The site on this target, a C-type lectin domain-containing protein from the fish family Serrasalmidae, poses a mixed chemical problem. Its N-terminal stretch offers backbone that needs hydrogen-bond partners, while F19, I139, F140 and L145 offer nonpolar surface with the polar K21 and T22 close by. A binder has to accommodate both kinds of chemistry.

Target sequence: ILVYVKMTSTKAMQQGWTFFKTSMYFISTGGKSWSESRQDCKGRGADLVIINDREEQNFTEILRRGKRAWIGLTDSEKEGVWKWVDGSALTTTFWGHSEPNSNAGDEDCVVTGEGSDPVKNWADYPCNDRIVWICEKSIFNSGVLE

Starting design, a 77-residue minibinder: KIKESKKEVSGYDVTVFANDKGEYLANILDKEDGTISIALVDLKDDDSPILLNDDKPVKLTEDDVQEIKDFIKEKFQ

At the start, binder L51, V58 and L60 pair their backbones with target K6, V5 and V3, and side chains from the binder's sheet rest on the patch around target F19, K21, T22 and F140. Every structure and outcome here is a computed prediction, with no binding measurement behind it. Each trial modifies the current lead, initially the starting design, and is compared with it. Mutations always refer to the binder.

## Trial 1: I50T

I50T is predicted to be neutral, and the starting design stays the current lead. Both side chains sit on strand 5 and only graze target V5, K6 and T8, so there is probably little hydrophobic contact to lose. Neighboring binder P49 gains a backbone hydrogen bond to target K6, with no evident benefit.

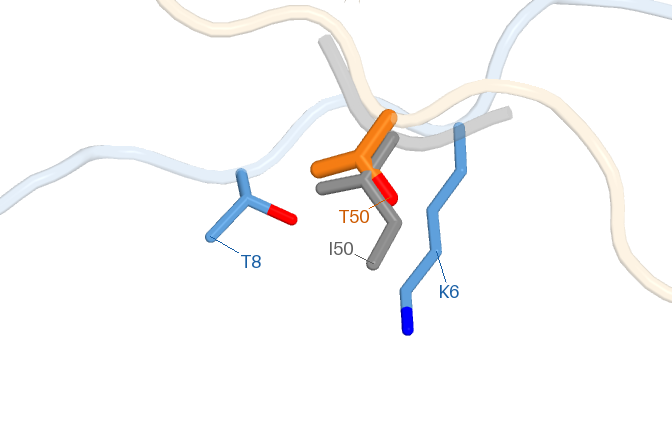
I50T near target K6 and T8, with the old side chain in gray, the new one in orange and target residues in blue. Only one of the repeated predictions is pictured each time, with dashes for its possible hydrogen bonds; the text goes by what most predictions agree on, which may be fewer bonds.

## Trial 2: I38V, S48T, P49L, I50T

With I38V, S48T, P49L and I50T together, predicted affinity increases, and all four are carried forward. Binder V38 keeps the contacts with target F19 and F20, T48 reaches target K6, and T50 settles against target T8, although binder F17 loses touch with target K21.

The most suggestive change is at 49, where leucine forms backbone hydrogen bonds with target Y4 and K6. Proline has no amide hydrogen to donate, so replacing it plausibly lets strand 5 pair more fully. That is an inference, since only I50T has been tried alone.

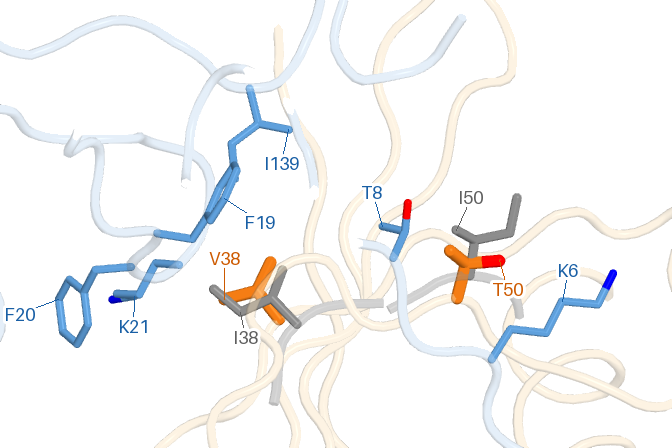
I38V and I50T with target K6, T8, F19, F20, K21 and I139.

## Trial 3: L25A

L25A is expected to help and joins the current lead. On strand 3, leucine touches target T22, I139 and F140, whereas alanine reaches only F140. Meanwhile, binder F17 regains target K21, and binder L40 picks up target I139 and F140. Binder E23, V38 and T48 lose contacts with target L145, F20 and K6, respectively. My reading is that the smaller side chain lets its neighbors seat better, which can be worth more than a residue's own contacts.

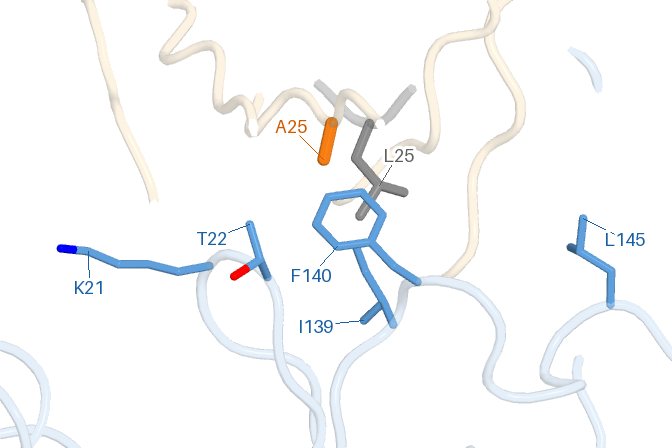
L25A among target K21, T22, I139, F140 and L145.

## Trial 4: K1I, L40V, L52I

The predicted effect of K1I, L40V and L52I is negative, so they are dropped. Position 1 has no steady target contact either way. Shortening L40 on strand 4 loses target F140, while the loop residue I52 keeps target F19, I139 and V144 but loses L145. Binder N19 and V38 also come away from target F140 and F19. Thinner nonpolar packing may outweigh the new hydrogen bonding between binder L51 and target T8.

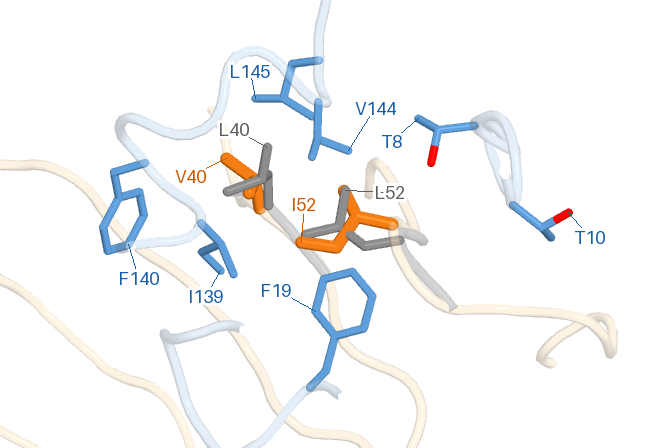
L52I and L40V with nearby target residues, including F19, I139, F140, V144 and L145.

## Trial 5: K1R, D54F, D55N, V58A

K1R, D54F, D55N and V58A leave predicted affinity about where it is, and none is kept. Phenylalanine at loop position 54 lies against target M7, T8 and S9, which aspartate only brushes, while A58 gives up faint contact with target V3 and V5. R1 makes no steady contact, and N55 remains at the fringe of target M13. These changes could each be minor, or could cancel.

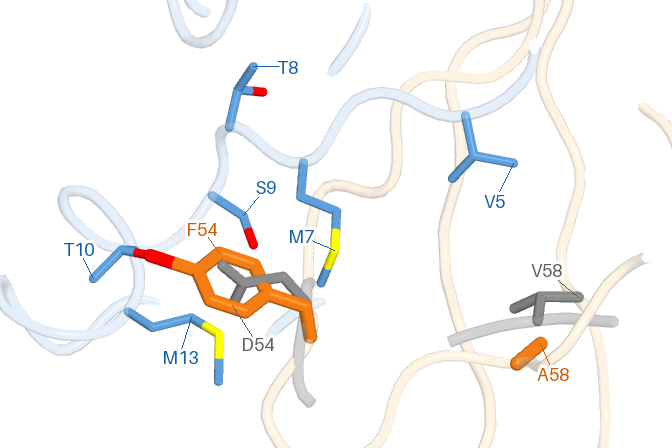
D54F and V58A near target V5, M7, T8, S9, T10 and M13.

## Trial 6: E23K, L52S, L60F

Combining E23K, L52S and L60F is computed to be unfavorable, and the current lead stands. Serine at 52 abandons target F19, I139, V144 and L145, leaving only a brush with M13. A small hydroxyl side chain is a poor cover for that greasy cluster, making it the likeliest culprit. However, K23 also loses glutamate's hydrogen bond to target N141, and binder L49 loses its backbone bond to target K6. F60 keeps its own to target Y4.

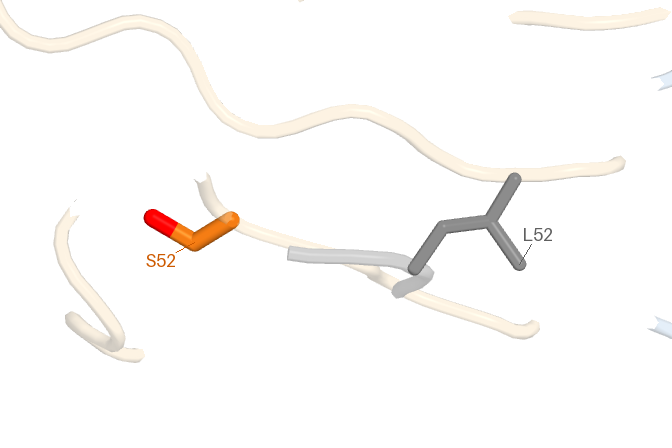
L52S with the old binder laid onto the new pose, where no target residue is close enough to be drawn.

## Trial 7: I2L

I2L makes no appreciable difference to predicted affinity and is not adopted. Isoleucine in this N-terminal loop skims target T22 and F140, while leucine rests more firmly on T22 alone. Swapping one isomer for another at the interface's edge seems to matter little.

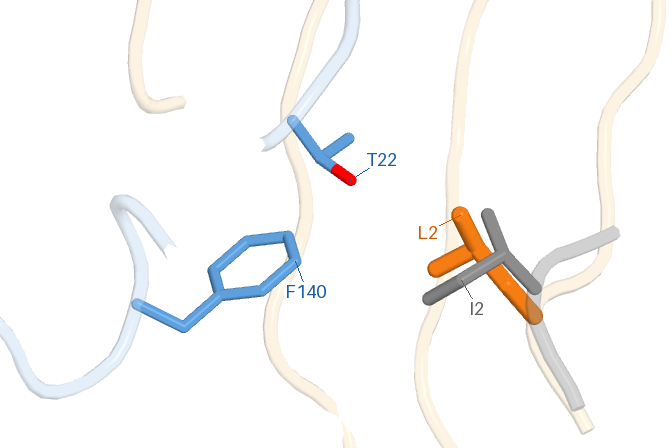
I2L beside target T22 and F140.

## Trial 8: K1W

K1W is expected to hurt, so lysine stays. Neither residue holds a steady contact with the target, yet binder N19 loses target F140, and binder D47 and T48 lose target Y4. The contacts do not explain how tryptophan causes this.

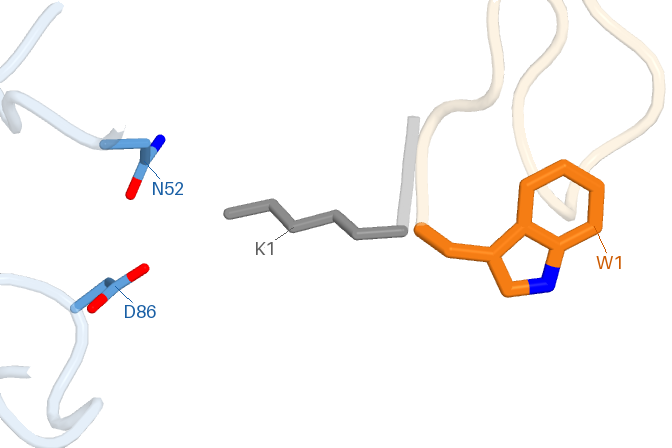
K1W with target N52 and D86.

## Trial 9: L29K, D46K, E62K

L29K, D46K and E62K are together predicted to be beneficial, and this variant becomes the current lead. On helix 1, K62 lies against target Y4, where the glutamate it replaces has no steady contact. Lysine's long methylene chain is a reasonable partner for an aromatic ring. K29 and K46 do not engage the target, and binder D47 loses Y4. The set also makes the binder considerably more positive, so the gain cannot be assigned to K62 alone.

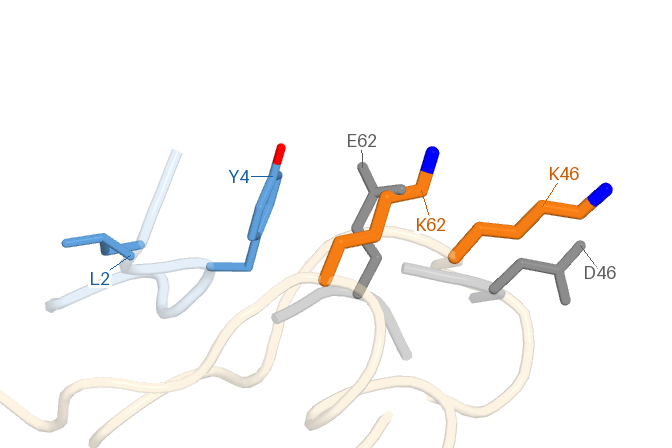
E62K and D46K with target L2 and Y4.

## Trial 10: I2T, F17L, E23F

Predicted affinity decreases sharply with I2T, F17L and E23F, and the set is discarded. L17 on strand 2 still touches target K21 and T22, F23 still touches target F140, and T2 grazes target T22. Elsewhere, binder T50 loses target L145 while binder N53 gains target F19. Such modest shifts hardly explain the drop, though leucine may be a poor substitute for the broad, flat ring at 17.

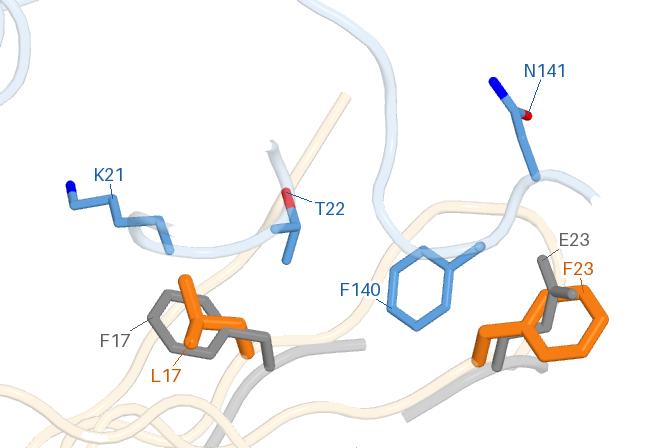
F17L and E23F near target K21, T22, F140 and N141.

## Trial 11: F17L, N27Q, K62H

F17L, N27Q and K62H are predicted to be strongly deleterious, leaving the current lead in place. This time L17 holds target T22 but loses K21, and H62 loses target Y4. On strand 3, Q27 preserves asparagine's packing on target K21 and its hydrogen bond to that residue's backbone. F17L recurs from the previous trial, which raises suspicion without isolating it.

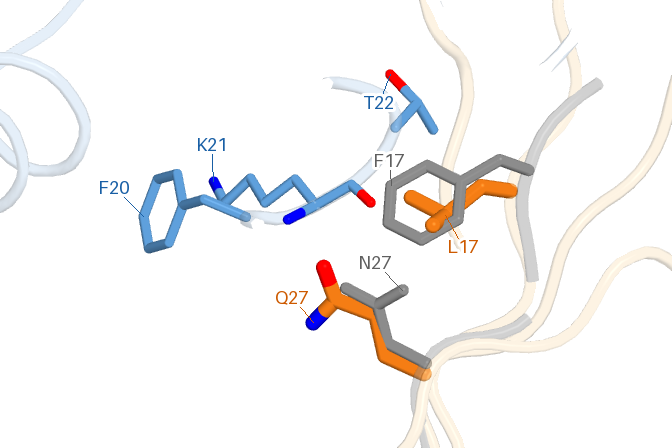
F17L and N27Q beside target F20, K21 and T22.

## Trial 12: F17W, V38L, N53M

The predicted effect of F17W, V38L and N53M is strongly negative, and none goes forward. The larger side chains keep their old partners, with L38 adding target I139 and M53 adding target F19. But target K21 loses its salt bridge to binder E4, along with both the hydrogen bond and the packing from binder N27. Extra bulk may be disturbing the polar arrangement around that lysine.

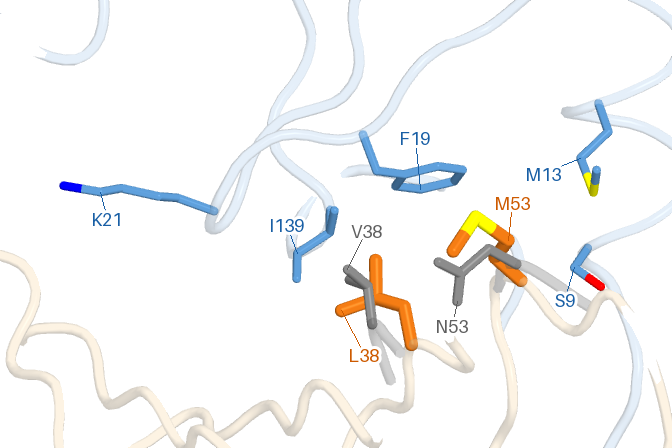
V38L and N53M with target S9, M13, F19, K21 and I139.

## Trial 13: E4Q, E23R, V38I, L40F

E4Q, E23R, V38I and L40F are expected to hurt badly and are set aside. Uncharged Q4 on strand 1 loses the salt bridge to target K21. The others all add something: R23 hydrogen-bonds to the backbone of target F140, I38 reaches target F20, and F40 reaches target V144. The missing charge pair, crowding on strand 4, or both could be responsible.

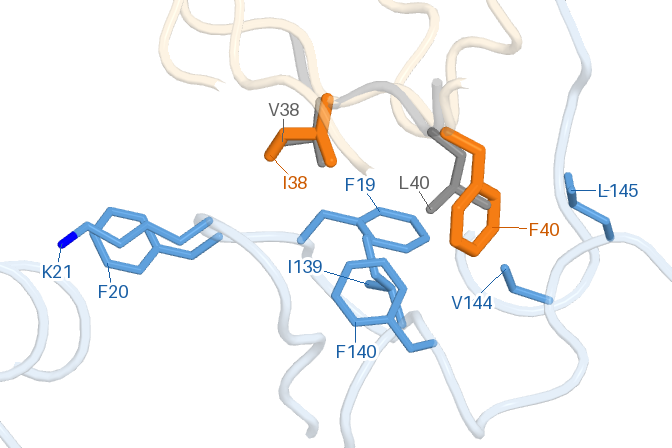
L40F and V38I among target F19, F20, K21, I139, F140, V144 and L145.

## Trial 14: N27Q

On its own, N27Q is predicted to be neutral, so asparagine is retained. Either amide packs against target K21 and hydrogen-bonds to its backbone. New contacts elsewhere, including a salt bridge from binder K6 to target E55, bring no clear gain. This points to F17L, K62H or their combination as the trouble in trial 11.

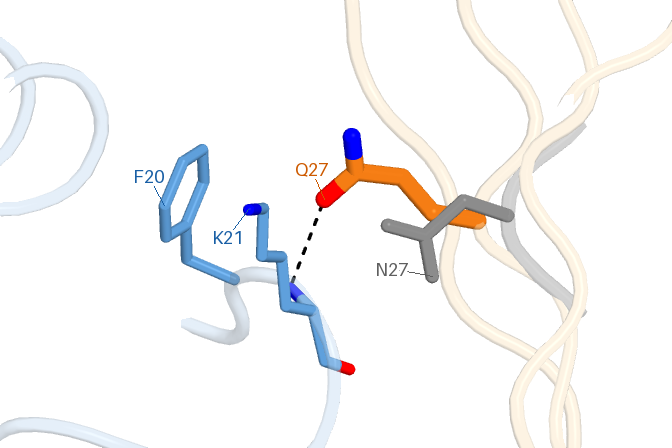
N27Q next to target F20 and K21.

## Trial 15: L52F, L60I, T61M

Predicted affinity decreases with L52F, L60I and T61M, so the current lead is unchanged. F52 keeps target F19, I139 and V144 and adds T10. I60 preserves the backbone bond to target V3 and the packing on V5, and M61 gains a firmer hold on target I1 and L2. The contacts give no obvious reason for the loss. With isoleucine, serine and phenylalanine all appearing in losing sets, position 52 may prefer leucine's particular shape.

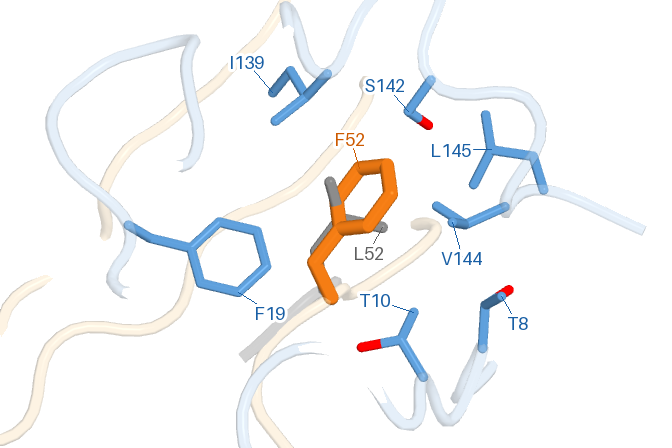
L52F with surrounding target residues, including T10, F19, I139 and V144.

## Trial 16: F17E

F17E is computed to be highly unfavorable and is rejected. Phenylalanine lies across target K21 and T22, but the glutamate variant cannot be placed on the target with confidence, so its contacts are unknown. An acid near a lysine might look attractive, yet this position probably needs a nonpolar face against the lysine's hydrocarbon stem. The leucine and tryptophan results suggest that shape matters too.

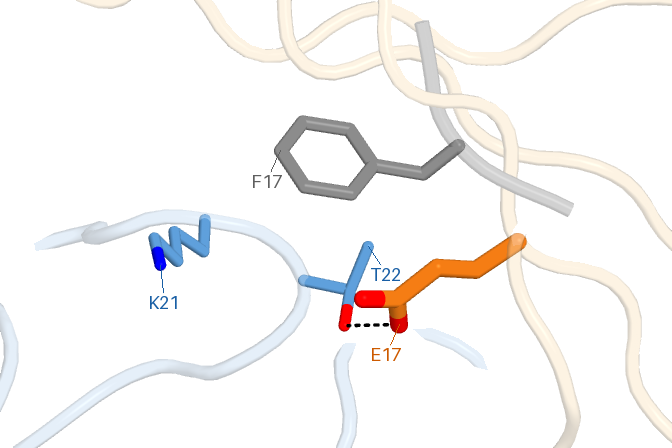
F17E with target K21 and T22.

## Trial 17: V38A, T48V, D55N

V38A, T48V and D55N are predicted to be deleterious as a group and are not kept. A38 still touches target F19, and binder N53 gains that ring too. V48 remains marginal at target Y4 and K6, as does N55 at target M13. Alanine may cover F19 less well than valine, although the contacts do not settle the cause.

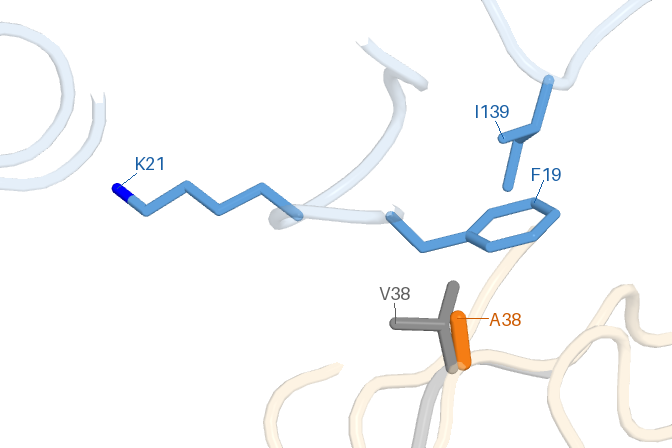
V38A near target F19, K21 and I139.

## Trial 18: D54E

D54E has essentially no predicted effect, and aspartate stays. The longer acid lies along target M7, T8 and S9 and hydrogen-bonds to the S9 backbone, where aspartate makes only glancing contact. The cost of desolvating and ordering a flexible, charged side chain may offset that bond.

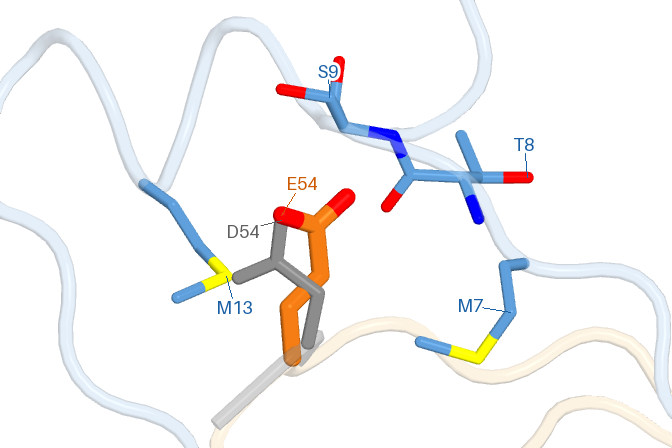
D54E alongside target M7, T8, S9 and M13.

## Trial 19: D54W

With D54W, predicted affinity holds steady, and the current lead remains. Tryptophan turns aspartate's light touch into packing against target M7 and T8. Since acidic and aromatic residues fare alike here, position 54 appears to be a tolerant rim site.

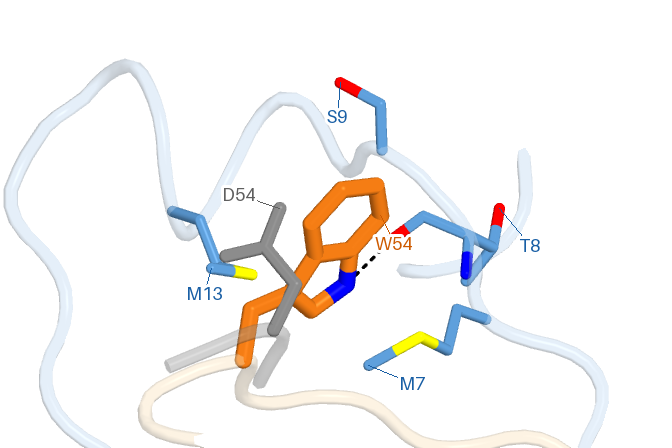
D54W alongside target M7, T8, S9 and M13.

## What this target wants

The best design overall comes from trial 9 and carries L25A, L29K, I38V, D46K, S48T, P49L, I50T and E62K. Its modelled interface is confident, and its predicted binding is far better than that of the starting design.

Final sequence: KIKESKKEVSGYDVTVFANDKGEYAANIKDKEDGTISVALVDLKDKDTLTLLNDDKPVKLTKDDVQEIKDFIKEKFQ

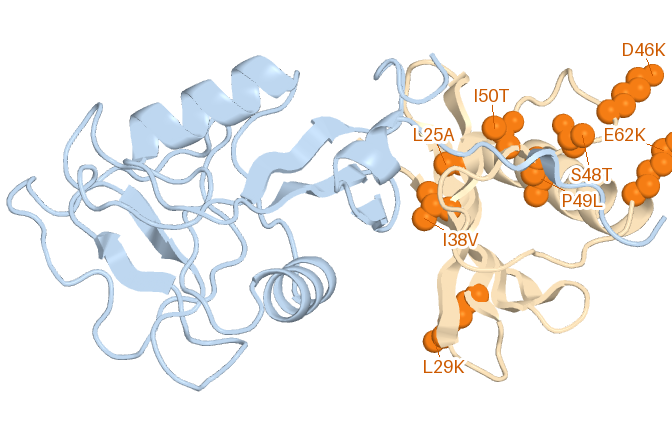
The whole final complex, with the target in pale blue, the binder in pale orange and side chains that differ from the start as orange spheres.

The predictions favor backbone pairing along the target's N-terminal stretch, with binder 49, 51 and 60 bonding to target V3, Y4, K6 and T8. Leucine appears to suit 49 better than proline, and binder K62 and V65 lie against target Y4.

Around target K21 and T22, they favor phenylalanine at binder 17, an amide at 27 and, less certainly, an acid at 4. Against target F19, I139, F140, V144 and L145, they favor modest nonpolar side chains: alanine at 25, valine at 38 and leucine at 40 and 52. Binder N19 and E23 flank target F140. Of the preferences on this nonpolar patch, only alanine at 25 is established by a single mutation.

The predictions argue against replacing F17, especially with an acid, and against tryptophan at 1. More tentatively, they discourage disrupting the partners of target K21 or further changing 23, 38, 40 and 52. Adding contact at rim positions such as 54 brings no predicted gain, so fit at the center of the site seems the better place to spend effort.